# Shaping a minibinder against mosquito eIF3 subunit K

The target is subunit K of eukaryotic translation initiation factor 3 from the mosquito Culex quinquefasciatus. The site is a mostly helical patch, with aromatic and aliphatic side chains bordered by charged ones.

Target sequence: MDHYVKMEDGKVMPIQEMLKSIERYNPEHLKVIEAYVEDQAKDNKYDLEANLACLKLYQFNPQMMNLDVTYTILLKSLTNFPHTDFVLCKCLLLPAQMNDDSVKEIVYLADILEKCDFTLFWSRVQKNPQFFKKITGFSESIRKFVCHVVGITFQSIEKQYLVRLLGDVDDKVLNAWVKKNGWKEEGEYILVAQQEGNIKTKHITEKIDFENLGPLMANCL

Starting binder, 81 residues: GPSVDSPDSERLLRLLRDALHRKSFKMLSRAVDEIERAGAISVVRFFLRRLEASGLIETNHFARLVAAVLRDVLERDEARQ

Backbone model:
Amino acid sequence: MDHYVKMEDGKVMPIQEMLKSIERYNPEHLKVIEAYVEDQAKDNKYDLEANLACLKLYQFNPQMMNLDVTYTILLKSLTNFPHTDFVLCKCLLLPAQMNDDSVKEIVYLADILEKCDFTLFWSRVQKNPQFFKKITGFSESIRKFVCHVVGITFQSIEKQYLVRLLGDVDDKVLNAWVKKNGWKEEGEYILVAQQEGNIKTKHITEKIDFENLGPLMANCL
Amino acid sequence: GPSVDSPDSERLLRLLRDALHRKSFKMLSRAVDEIERAGAISVVRFFLRRLEASGLIETNHFARLVAAVLRDVLERDEARQ
Repeated sequence: MDHYVKMEDGKVMPIQEMLKSIERYNPEHLKVIEAYVEDQAKDNKYDLEANLACLKLYQFNPQMMNLDVTYTILLKSLTNFPHTDFVLCKCLLLPAQMNDDSVKEIVYLADILEKCDFTLFWSRVQKNPQFFKKITGFSESIRKFVCHVVGITFQSIEKQYLVRLLGDVDDKVLNAWVKKNGWKEEGEYILVAQQEGNIKTKHITEKIDFENLGPLMANCL
Repeated sequence: GPSVDSPDSERLLRLLRDALHRKSFKMLSRAVDEIERAGAISVVRFFLRRLEASGLIETNHFARLVAAVLRDVLERDEARQ
């Protein structure tokens, strides 16, 4: 769905053109930008520049701040890890937004993702699953990041451990991710090797227990 | 720096000041359009320096918006070189 703003002279401007001009600072466009933000969540699309423009308009017009849109923007930024989009969004938040309990939870979730503590991430998400339902493909996007980190960290990974890192997925979902990444199942293990330029980590998997994995994987990013 | 005492520069500065006073994005946008057409980038630089020194940015959200817009205008002008 295309989004347009109406100019003072009655002319219509596509939102992409508006975002490249000083019109992005025009508070009269805020409702259109907010609708575009929510459509990103529904359609599993992502436009960081539009989302930052929305947060900047809240900064300049605090009376117009919308917490539900703020949640959408922050949650969508989590779906683009390992990129630092969340940090950019957080830097634009008003004190009232930073004090909000739901925003604090999202900030904590971002910290967990940066540390690659995926088991803790899923446990926190499962405490309030309704909060994340408005973000189409949220879990899938996080699993894509999990597989990226696994791919650069391991030569082989125990199958049951990979299941936990993916959020306790069933065999059908596990096999889909293994196939998607070109990995091979060998008994109780998944063979992950064949990433170009990777540091060889075969001996790491023999010496790492589950509690130490997060810090090691964070160092690989 | 460049003279901002010319009759046209004084008019452009008044347009920016009036936009700030009335807290009108419409007036700000029109002032910027006129400044860019006139190639009067020194007006933007001069006004921004005064705005930053005034303390208004600390307490006035619209002043922050004006500063952000004018910084964007300066960045675009520099990139054009």

Every structure here is predicted, and every verdict on binding is inferred from those models, with nothing measured.

Binder helix 2 lies against target I22, E23, Y25, N26 and P27 and reaches target E8. Helix 4 covers target F60 and Y25 and pairs with target R24. Below, residues belong to the binder unless marked as the target's. Each round alters the current lead, which is initially the starting design.

## The two contact helices

Round 1. K26 on helix 2 forms a salt bridge with target E8, and V69 on helix 4 rests against target I22 and Y25. What does K26R/V69F do?

Prediction: The pair is strongly disfavored by the calculation and is dropped. The binder has no reliable placement, so its new contacts cannot be trusted. Since arginine keeps the charge, the bulk of phenylalanine is the likelier cause.

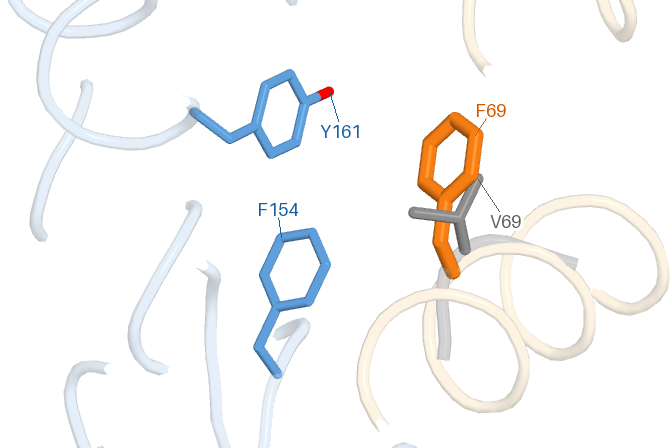
V69F near target F154 and Y161, with the old binder overlaid on the new pose, the old side chain gray, the new one orange and target residues blue. Only one of the repeated predictions is pictured each time, with dashes for its possible hydrogen bonds; the text follows the consensus of the predictions, so the two can differ.

Round 2. On helix 4, L65 touches target F60 and D72 pairs with target R24. How does L65Y/D72K fare?

Prediction: It is a far poorer predicted binder, with no dependable pose. Lysine would put a positive charge beside target R24, and tyrosine may crowd target F60.

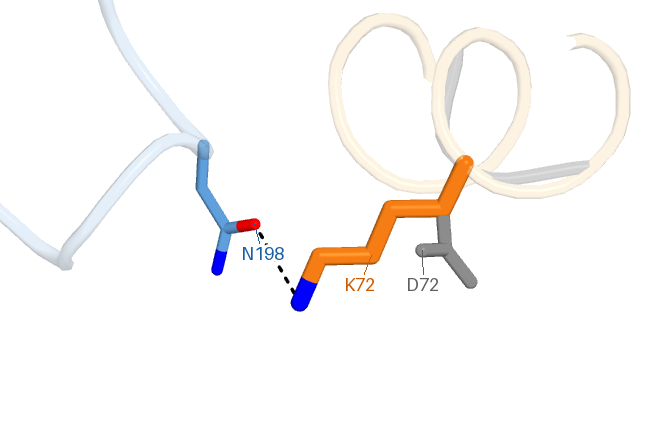
D72K and target N198, with the old binder overlaid on the new pose.

Round 3. S29 on helix 2 only grazes target I22 and E23, while V69 meets target I22 and Y25. What follows from S29V/V69I?

Prediction: The changes are predicted to be harmful, and the docking becomes uncertain. Each adds only a little bulk, which suggests that space around target I22 is limited.

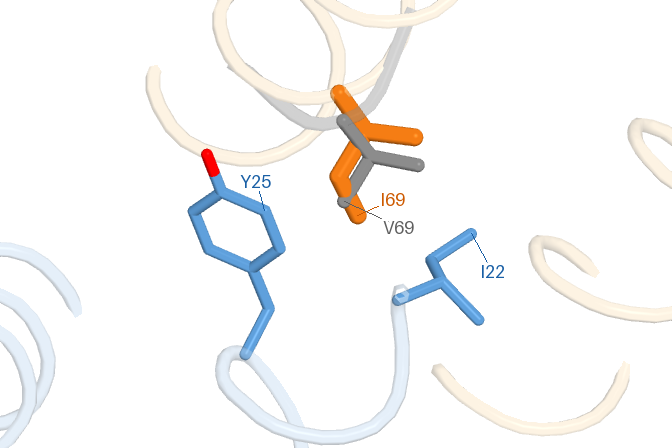
V69I with target I22 and Y25.

Round 4. Further along helix 2, R30 forms a salt bridge with target E8 and V32 touches target I22. What about R30Y/V32F?

Prediction: The effect is predicted to be neutral, so the current lead stays. Y30 finds no steady partner, and F32 still meets target I22. The binder shifts, gaining hydrogen bonds from S29 to target E23 and from D72 to target Y25 while losing some packing at F25, H61 and R64. These effects may cancel.

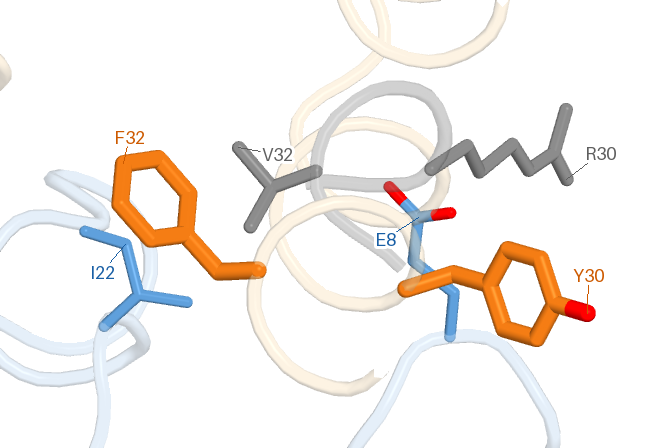
V32F and R30Y with target E8 and I22.

Round 5. F25 on helix 2 lies across target E23, Y25, N26 and P27. H61 on helix 4 hydrogen-bonds to the backbone of target Q59 and touches target F60 and P62. Does F25Y/H61T make a difference?

Prediction: It is predicted to be harmless, but brings no gain and is not kept. The new tyrosine retains most of the ring's packing and hydrogen-bonds to the backbone of target I22. T61 touches only target F60, while K26 gains a salt bridge to target E28, perhaps offsetting that loss.

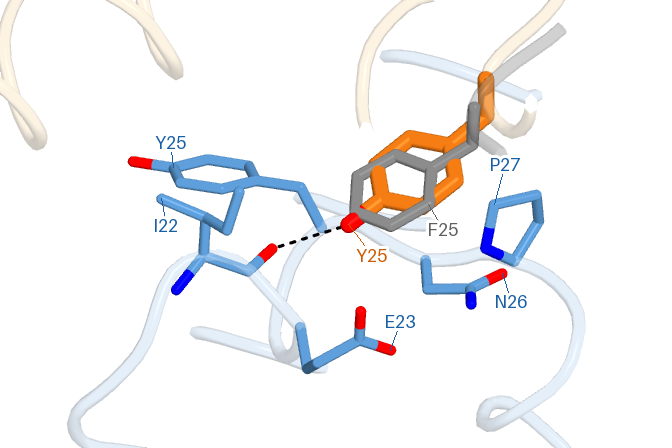
Binder F25Y with target I22, E23, Y25, N26 and P27.

Round 6. R22 on helix 1 and A31 on helix 2 have no steady target partner, S29 brushes target I22 and E23, and V69 contacts target I22 and Y25. Where does R22P/S29V/A31V/V69I lead?

Prediction: The modelled interface deteriorates sharply, leaving no trustworthy pose. Beyond repeating the changes of round 3, this variant puts proline in a helix, which may disturb the fold.

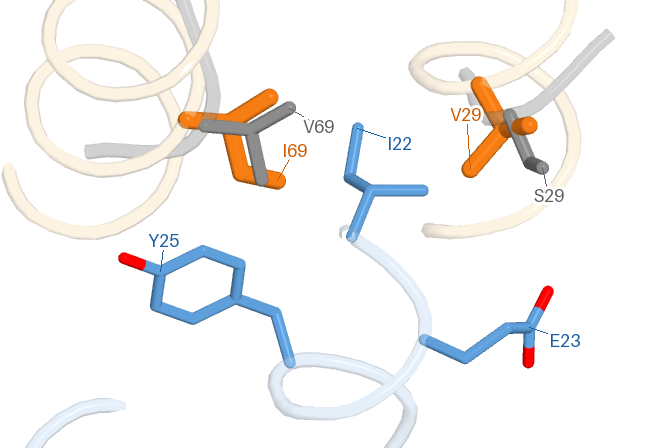
V69I and S29V with target I22, E23 and Y25.

## Around the target's aromatic rings

Round 7. F25 covers target E23 and the stretch from target Y25 to P27, while R64 on helix 4 leans on target F60. How is F25L/R64V received?

Prediction: The calculation strongly disfavors it and cannot place the binder with confidence. Leucine lacks the broad face of a ring, and valine is short and poorly suited to helices, so either could contribute.

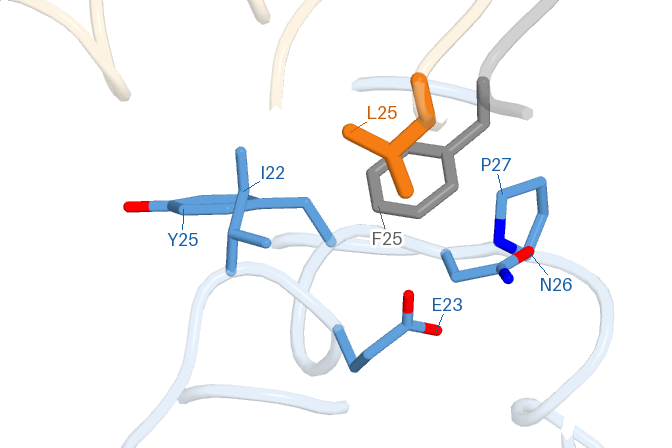
Binder F25L with target I22, E23, Y25, N26 and P27.

Round 8. With F25 on that same stretch and L65 against target F60, what does F25Y/L65W bring?

Prediction: It is predicted to be highly deleterious, and no clear pose emerges. Because F25Y is tolerated in round 5, suspicion falls on tryptophan, which may be too large for position 65.

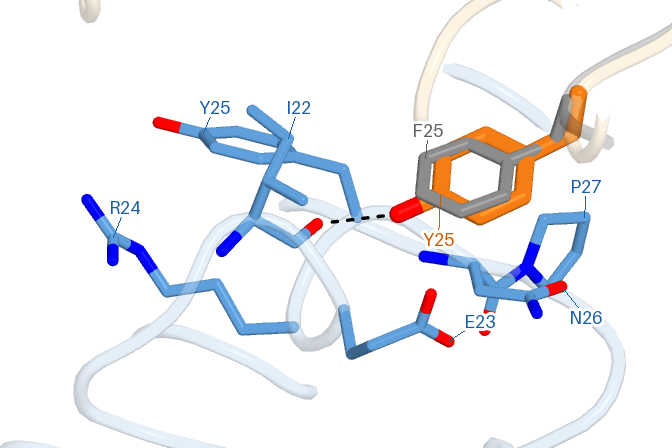
Binder F25Y with target residues I22 through P27.

Round 9. F25 and, more lightly, S29 touch the region around target E23, and K26 pairs with target E8. A68 on helix 4 sits against target Y25 and F60. What happens with F25N/K26Y/S29V/A68F?

Prediction: The result is a much poorer predicted binder whose position is unresolved. Losing both an aromatic contact and a salt bridge is plausibly costly, though no single change can be blamed.

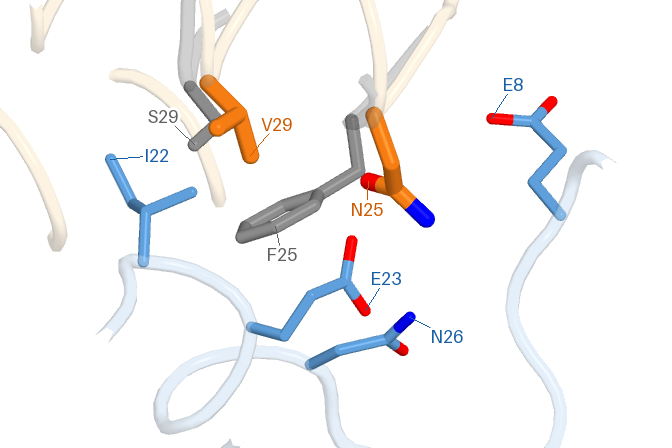
F25N and S29V with target E8, I22, E23 and N26, the old binder overlaid on the new pose.

Round 10. F25 and A68 both touch target Y25, from different helices. How does F25I/A68M turn out?

Prediction: The pair is predicted to be very harmful, with no settled docking. Once again the ring at binder position 25 is missing, although methionine's part cannot be separated out.

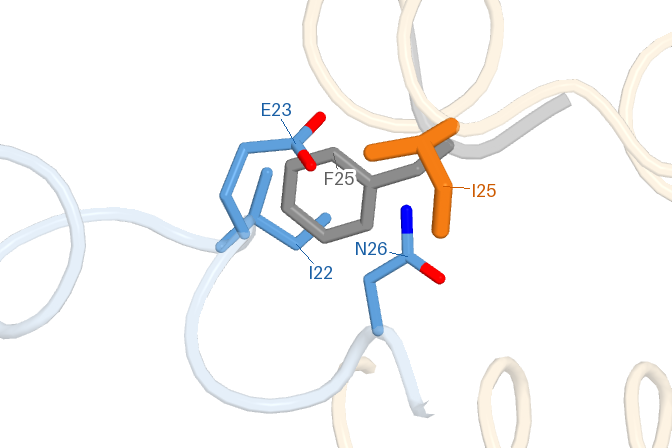
F25I with target I22, E23 and N26, the old binder overlaid on the new pose.

Round 11. F25, A68 and V69 surround target Y25, while H61 contacts target Q59, F60 and P62. What comes of F25L/H61I/A68L/V69I?

Prediction: This set is heavily disfavored by the calculation, and its pose is unreliable. All the new side chains are hydrophobic, which suggests that greasiness cannot substitute for shape here.

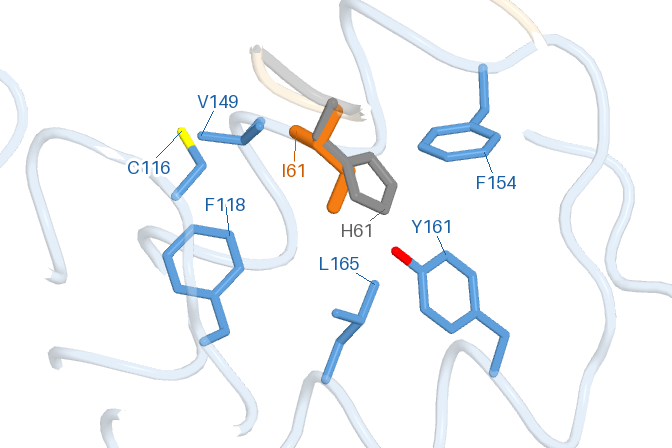
H61I with target C116, F118, V149, F154, Y161 and L165, the old binder overlaid on the new pose.

Round 12. S29 skims target I22 and E23, and H61 sits against target Q59, F60 and P62. What is the effect of S29W/H61Y?

Prediction: The modelled interface deteriorates severely, and no convincing arrangement remains. Either enlarged side chain might keep its helix from seating.

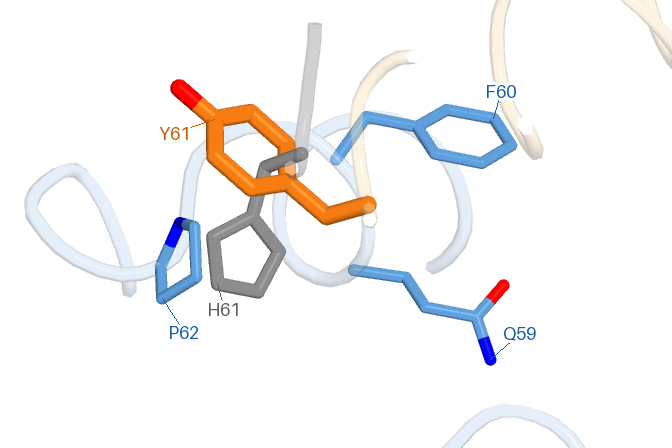
H61Y with target Q59, F60 and P62.

Round 13. H61 bonds to the backbone of target Q59, and V69 lies on target I22 and Y25. How about H61F/V69L?

Prediction: It is a far poorer predicted binder, again without a secure placement. Phenylalanine cannot make histidine's hydrogen bond, and leucine may fit badly in valine's space.

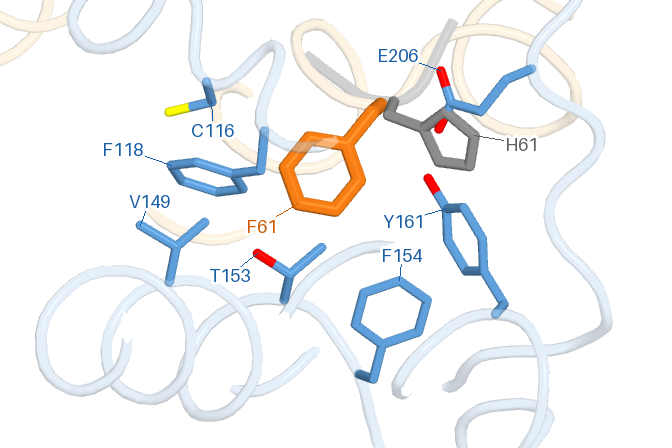
H61F near target C116, F118, F154 and Y161, the old binder overlaid on the new pose.

## Along helix 4

Round 14. The current lead is still the starting design, where L65 touches target F60 and R76 scarcely reaches target I22. What does L65M/R76E do?

Prediction: The modelled interface improves greatly, and this becomes the current lead. M65 contacts both target Y25 and F60, and D72 gains a hydrogen bond to target Y25. Flexible, unbranched methionine may fit where tyrosine and tryptophan cannot. E76 has no steady contact, but removing a positive charge near target R24 could also help, so the credit cannot be assigned.

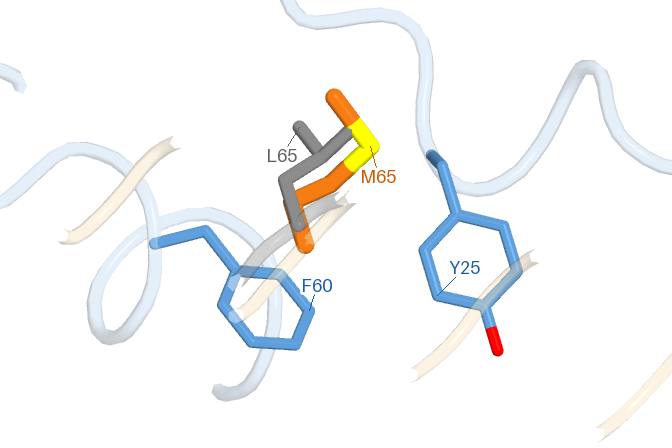
L65M with target Y25 and F60.

Round 15. R64 rests on target F60, and A68 on target Y25 and F60. How does R64M/A68W compare?

Prediction: It is favored by the calculation, and both changes join the current lead. M64 lies against target Q59 and F60, while W68 keeps alanine's partners and extends to target K56 and L92. S29 settles onto target I22, and F25 loses target P27. More nonpolar cover around target F60 is a plausible reason for the gain.

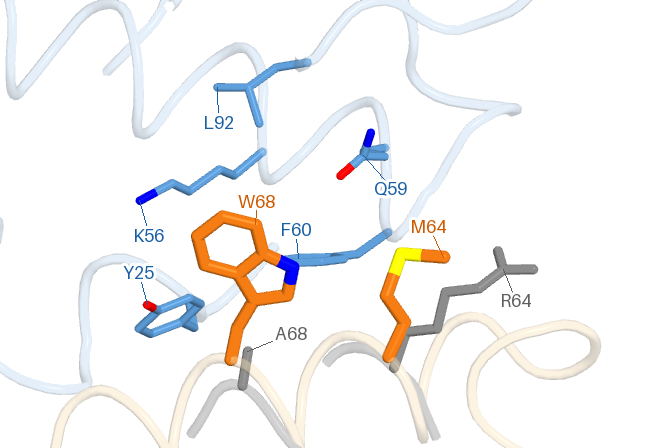
A68W and R64M with target Y25, K56, Q59, F60 and L92.

## Target F60 and the polar rim

Round 16. K26 forms its salt bridge with target E8, and M64 touches target Q59 and F60. What follows from K26H/M64A?

Prediction: The pair is predicted to be strongly deleterious and is discarded. H26 hydrogen-bonds to target E8 and E28, but A64 reaches only target F60. W68 also loses target L92, and S29 loses target I22. Thinner packing may be responsible, though the contacts hardly explain so large a drop.

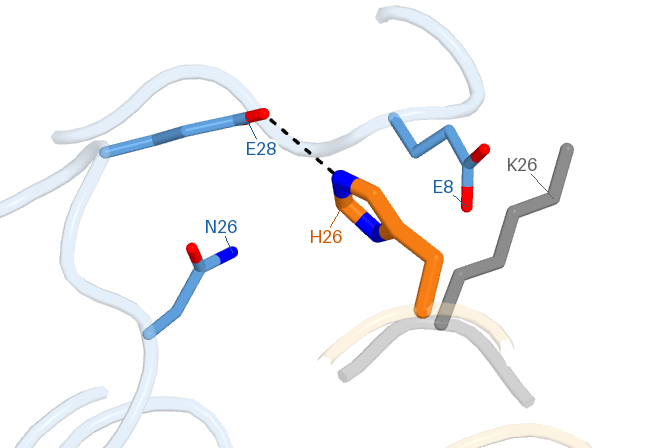
K26H with target E8, N26 and E28.

Round 17. M64 contacts target Q59 and F60, and W68 spans target Y25, K56, F60 and L92. How does M64A/W68A fare?

Prediction: It is a poorer predicted binder than the current lead. The alanines give up target Q59, K56 and L92, and both S29 and V32 lose their packing against target I22. M64A is shared with round 16, hinting that side-chain length matters there.

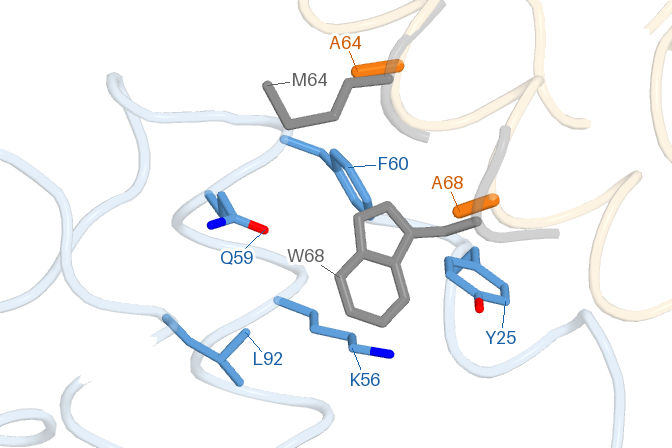
W68A and M64A with target Y25, K56, Q59, F60 and L92.

Round 18. H61 meets target Q59, F60 and P62, while W68 touches target Y25, K56, F60 and L92. What about H61N/W68A?

Prediction: The outcome is predicted to be neutral, and the current lead is unchanged. N61 keeps target F60 and P62 without the backbone hydrogen bond, A68 touches only target Y25, and R30 pairs with target E8. Set beside round 17, this suggests that M64 matters more than W68, unless N61 is compensating.

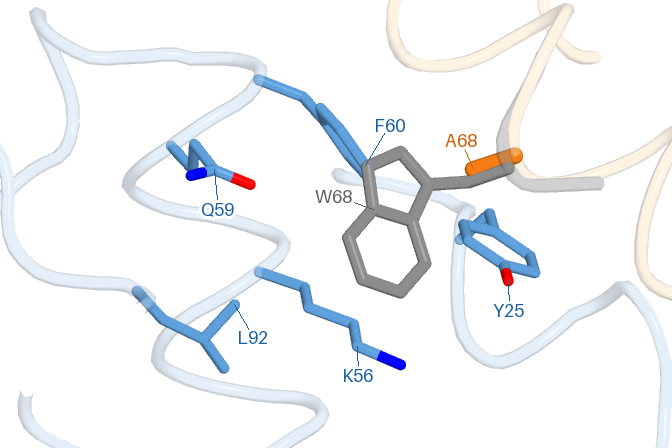
W68A with target Y25, K56, Q59, F60 and L92.

Round 19. K23 and I57 lie in loops without steady target contacts, K26 pairs with target E8, and H61 contacts target Q59, F60 and P62. What does K23E/K26H/I57P/H61N bring?

Prediction: The set is predicted to be slightly beneficial and is kept. H26 hydrogen-bonds to target E8 and E28, N61 rests on target F60 and P62, and E76 gains a salt bridge with target R24. Binder E23 and P57 have no steady partners. The small gain could come from the new polar contacts or from the loops, and it makes K26H alone a less likely cause of the drop in round 16.

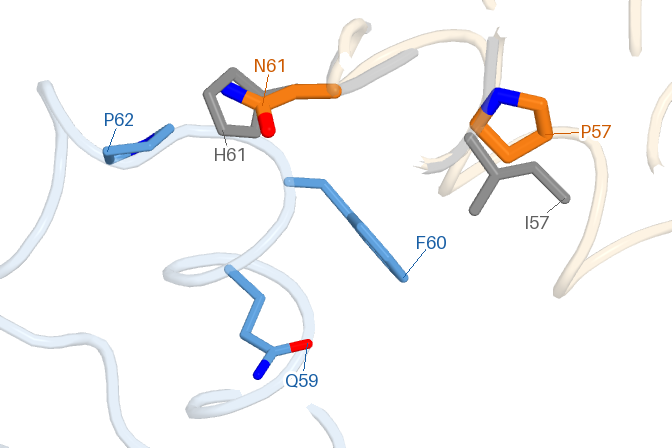
H61N and I57P with target Q59, F60 and P62.

## The whole interface

The best design overall comes from round 19. It carries K23E/K26H/I57P/H61N/R64M/L65M/A68W/R76E and is a far better predicted binder than the start, with a confidently modelled interface.

Final sequence: GPSVDSPDSERLLRLLRDALHRESFHMLSRAVDEIERAGAISVVRFFLRRLEASGLPETNNFAMMVAWVLRDVLEEDEARQ

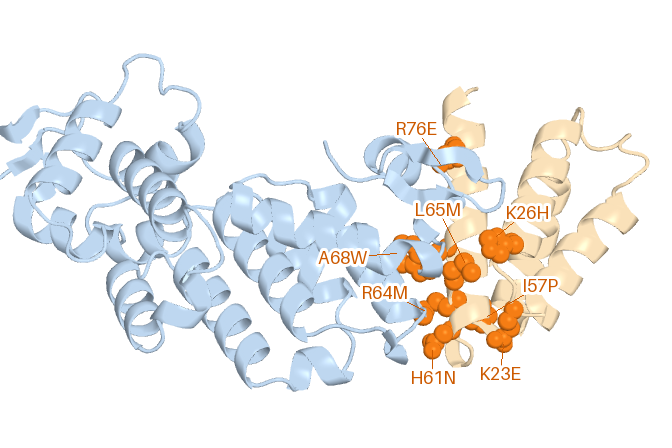
The final complex, with the target pale blue, the binder pale orange and side chains that differ from the start as orange spheres.

What does this target want from a binder? Changes always come in groups here, so each positional preference is an inference. The predictions favor flexible nonpolar side chains around target Y25 and F60, notably methionine at binder positions 64 and 65. Tryptophan at 68 extends the contact to target K56 and L92, although alanine there does about as well when paired with N61. An aromatic ring at binder position 25 and a compact valine at 69 cover target I22 and Y25, supported at target I22 by S29 and V32.

At the rim, the predictions favor acidic residues at 72 and 76 facing target R24, histidine or lysine at 26 facing target E8, and a modest polar side chain such as asparagine or histidine at 61. They disfavor combinations that remove the ring at 25, enlarge 29 or 69, put an aromatic at 65, place large hydrophobic side chains at 61, shorten 64 to alanine or valine, or reverse the charge at 72.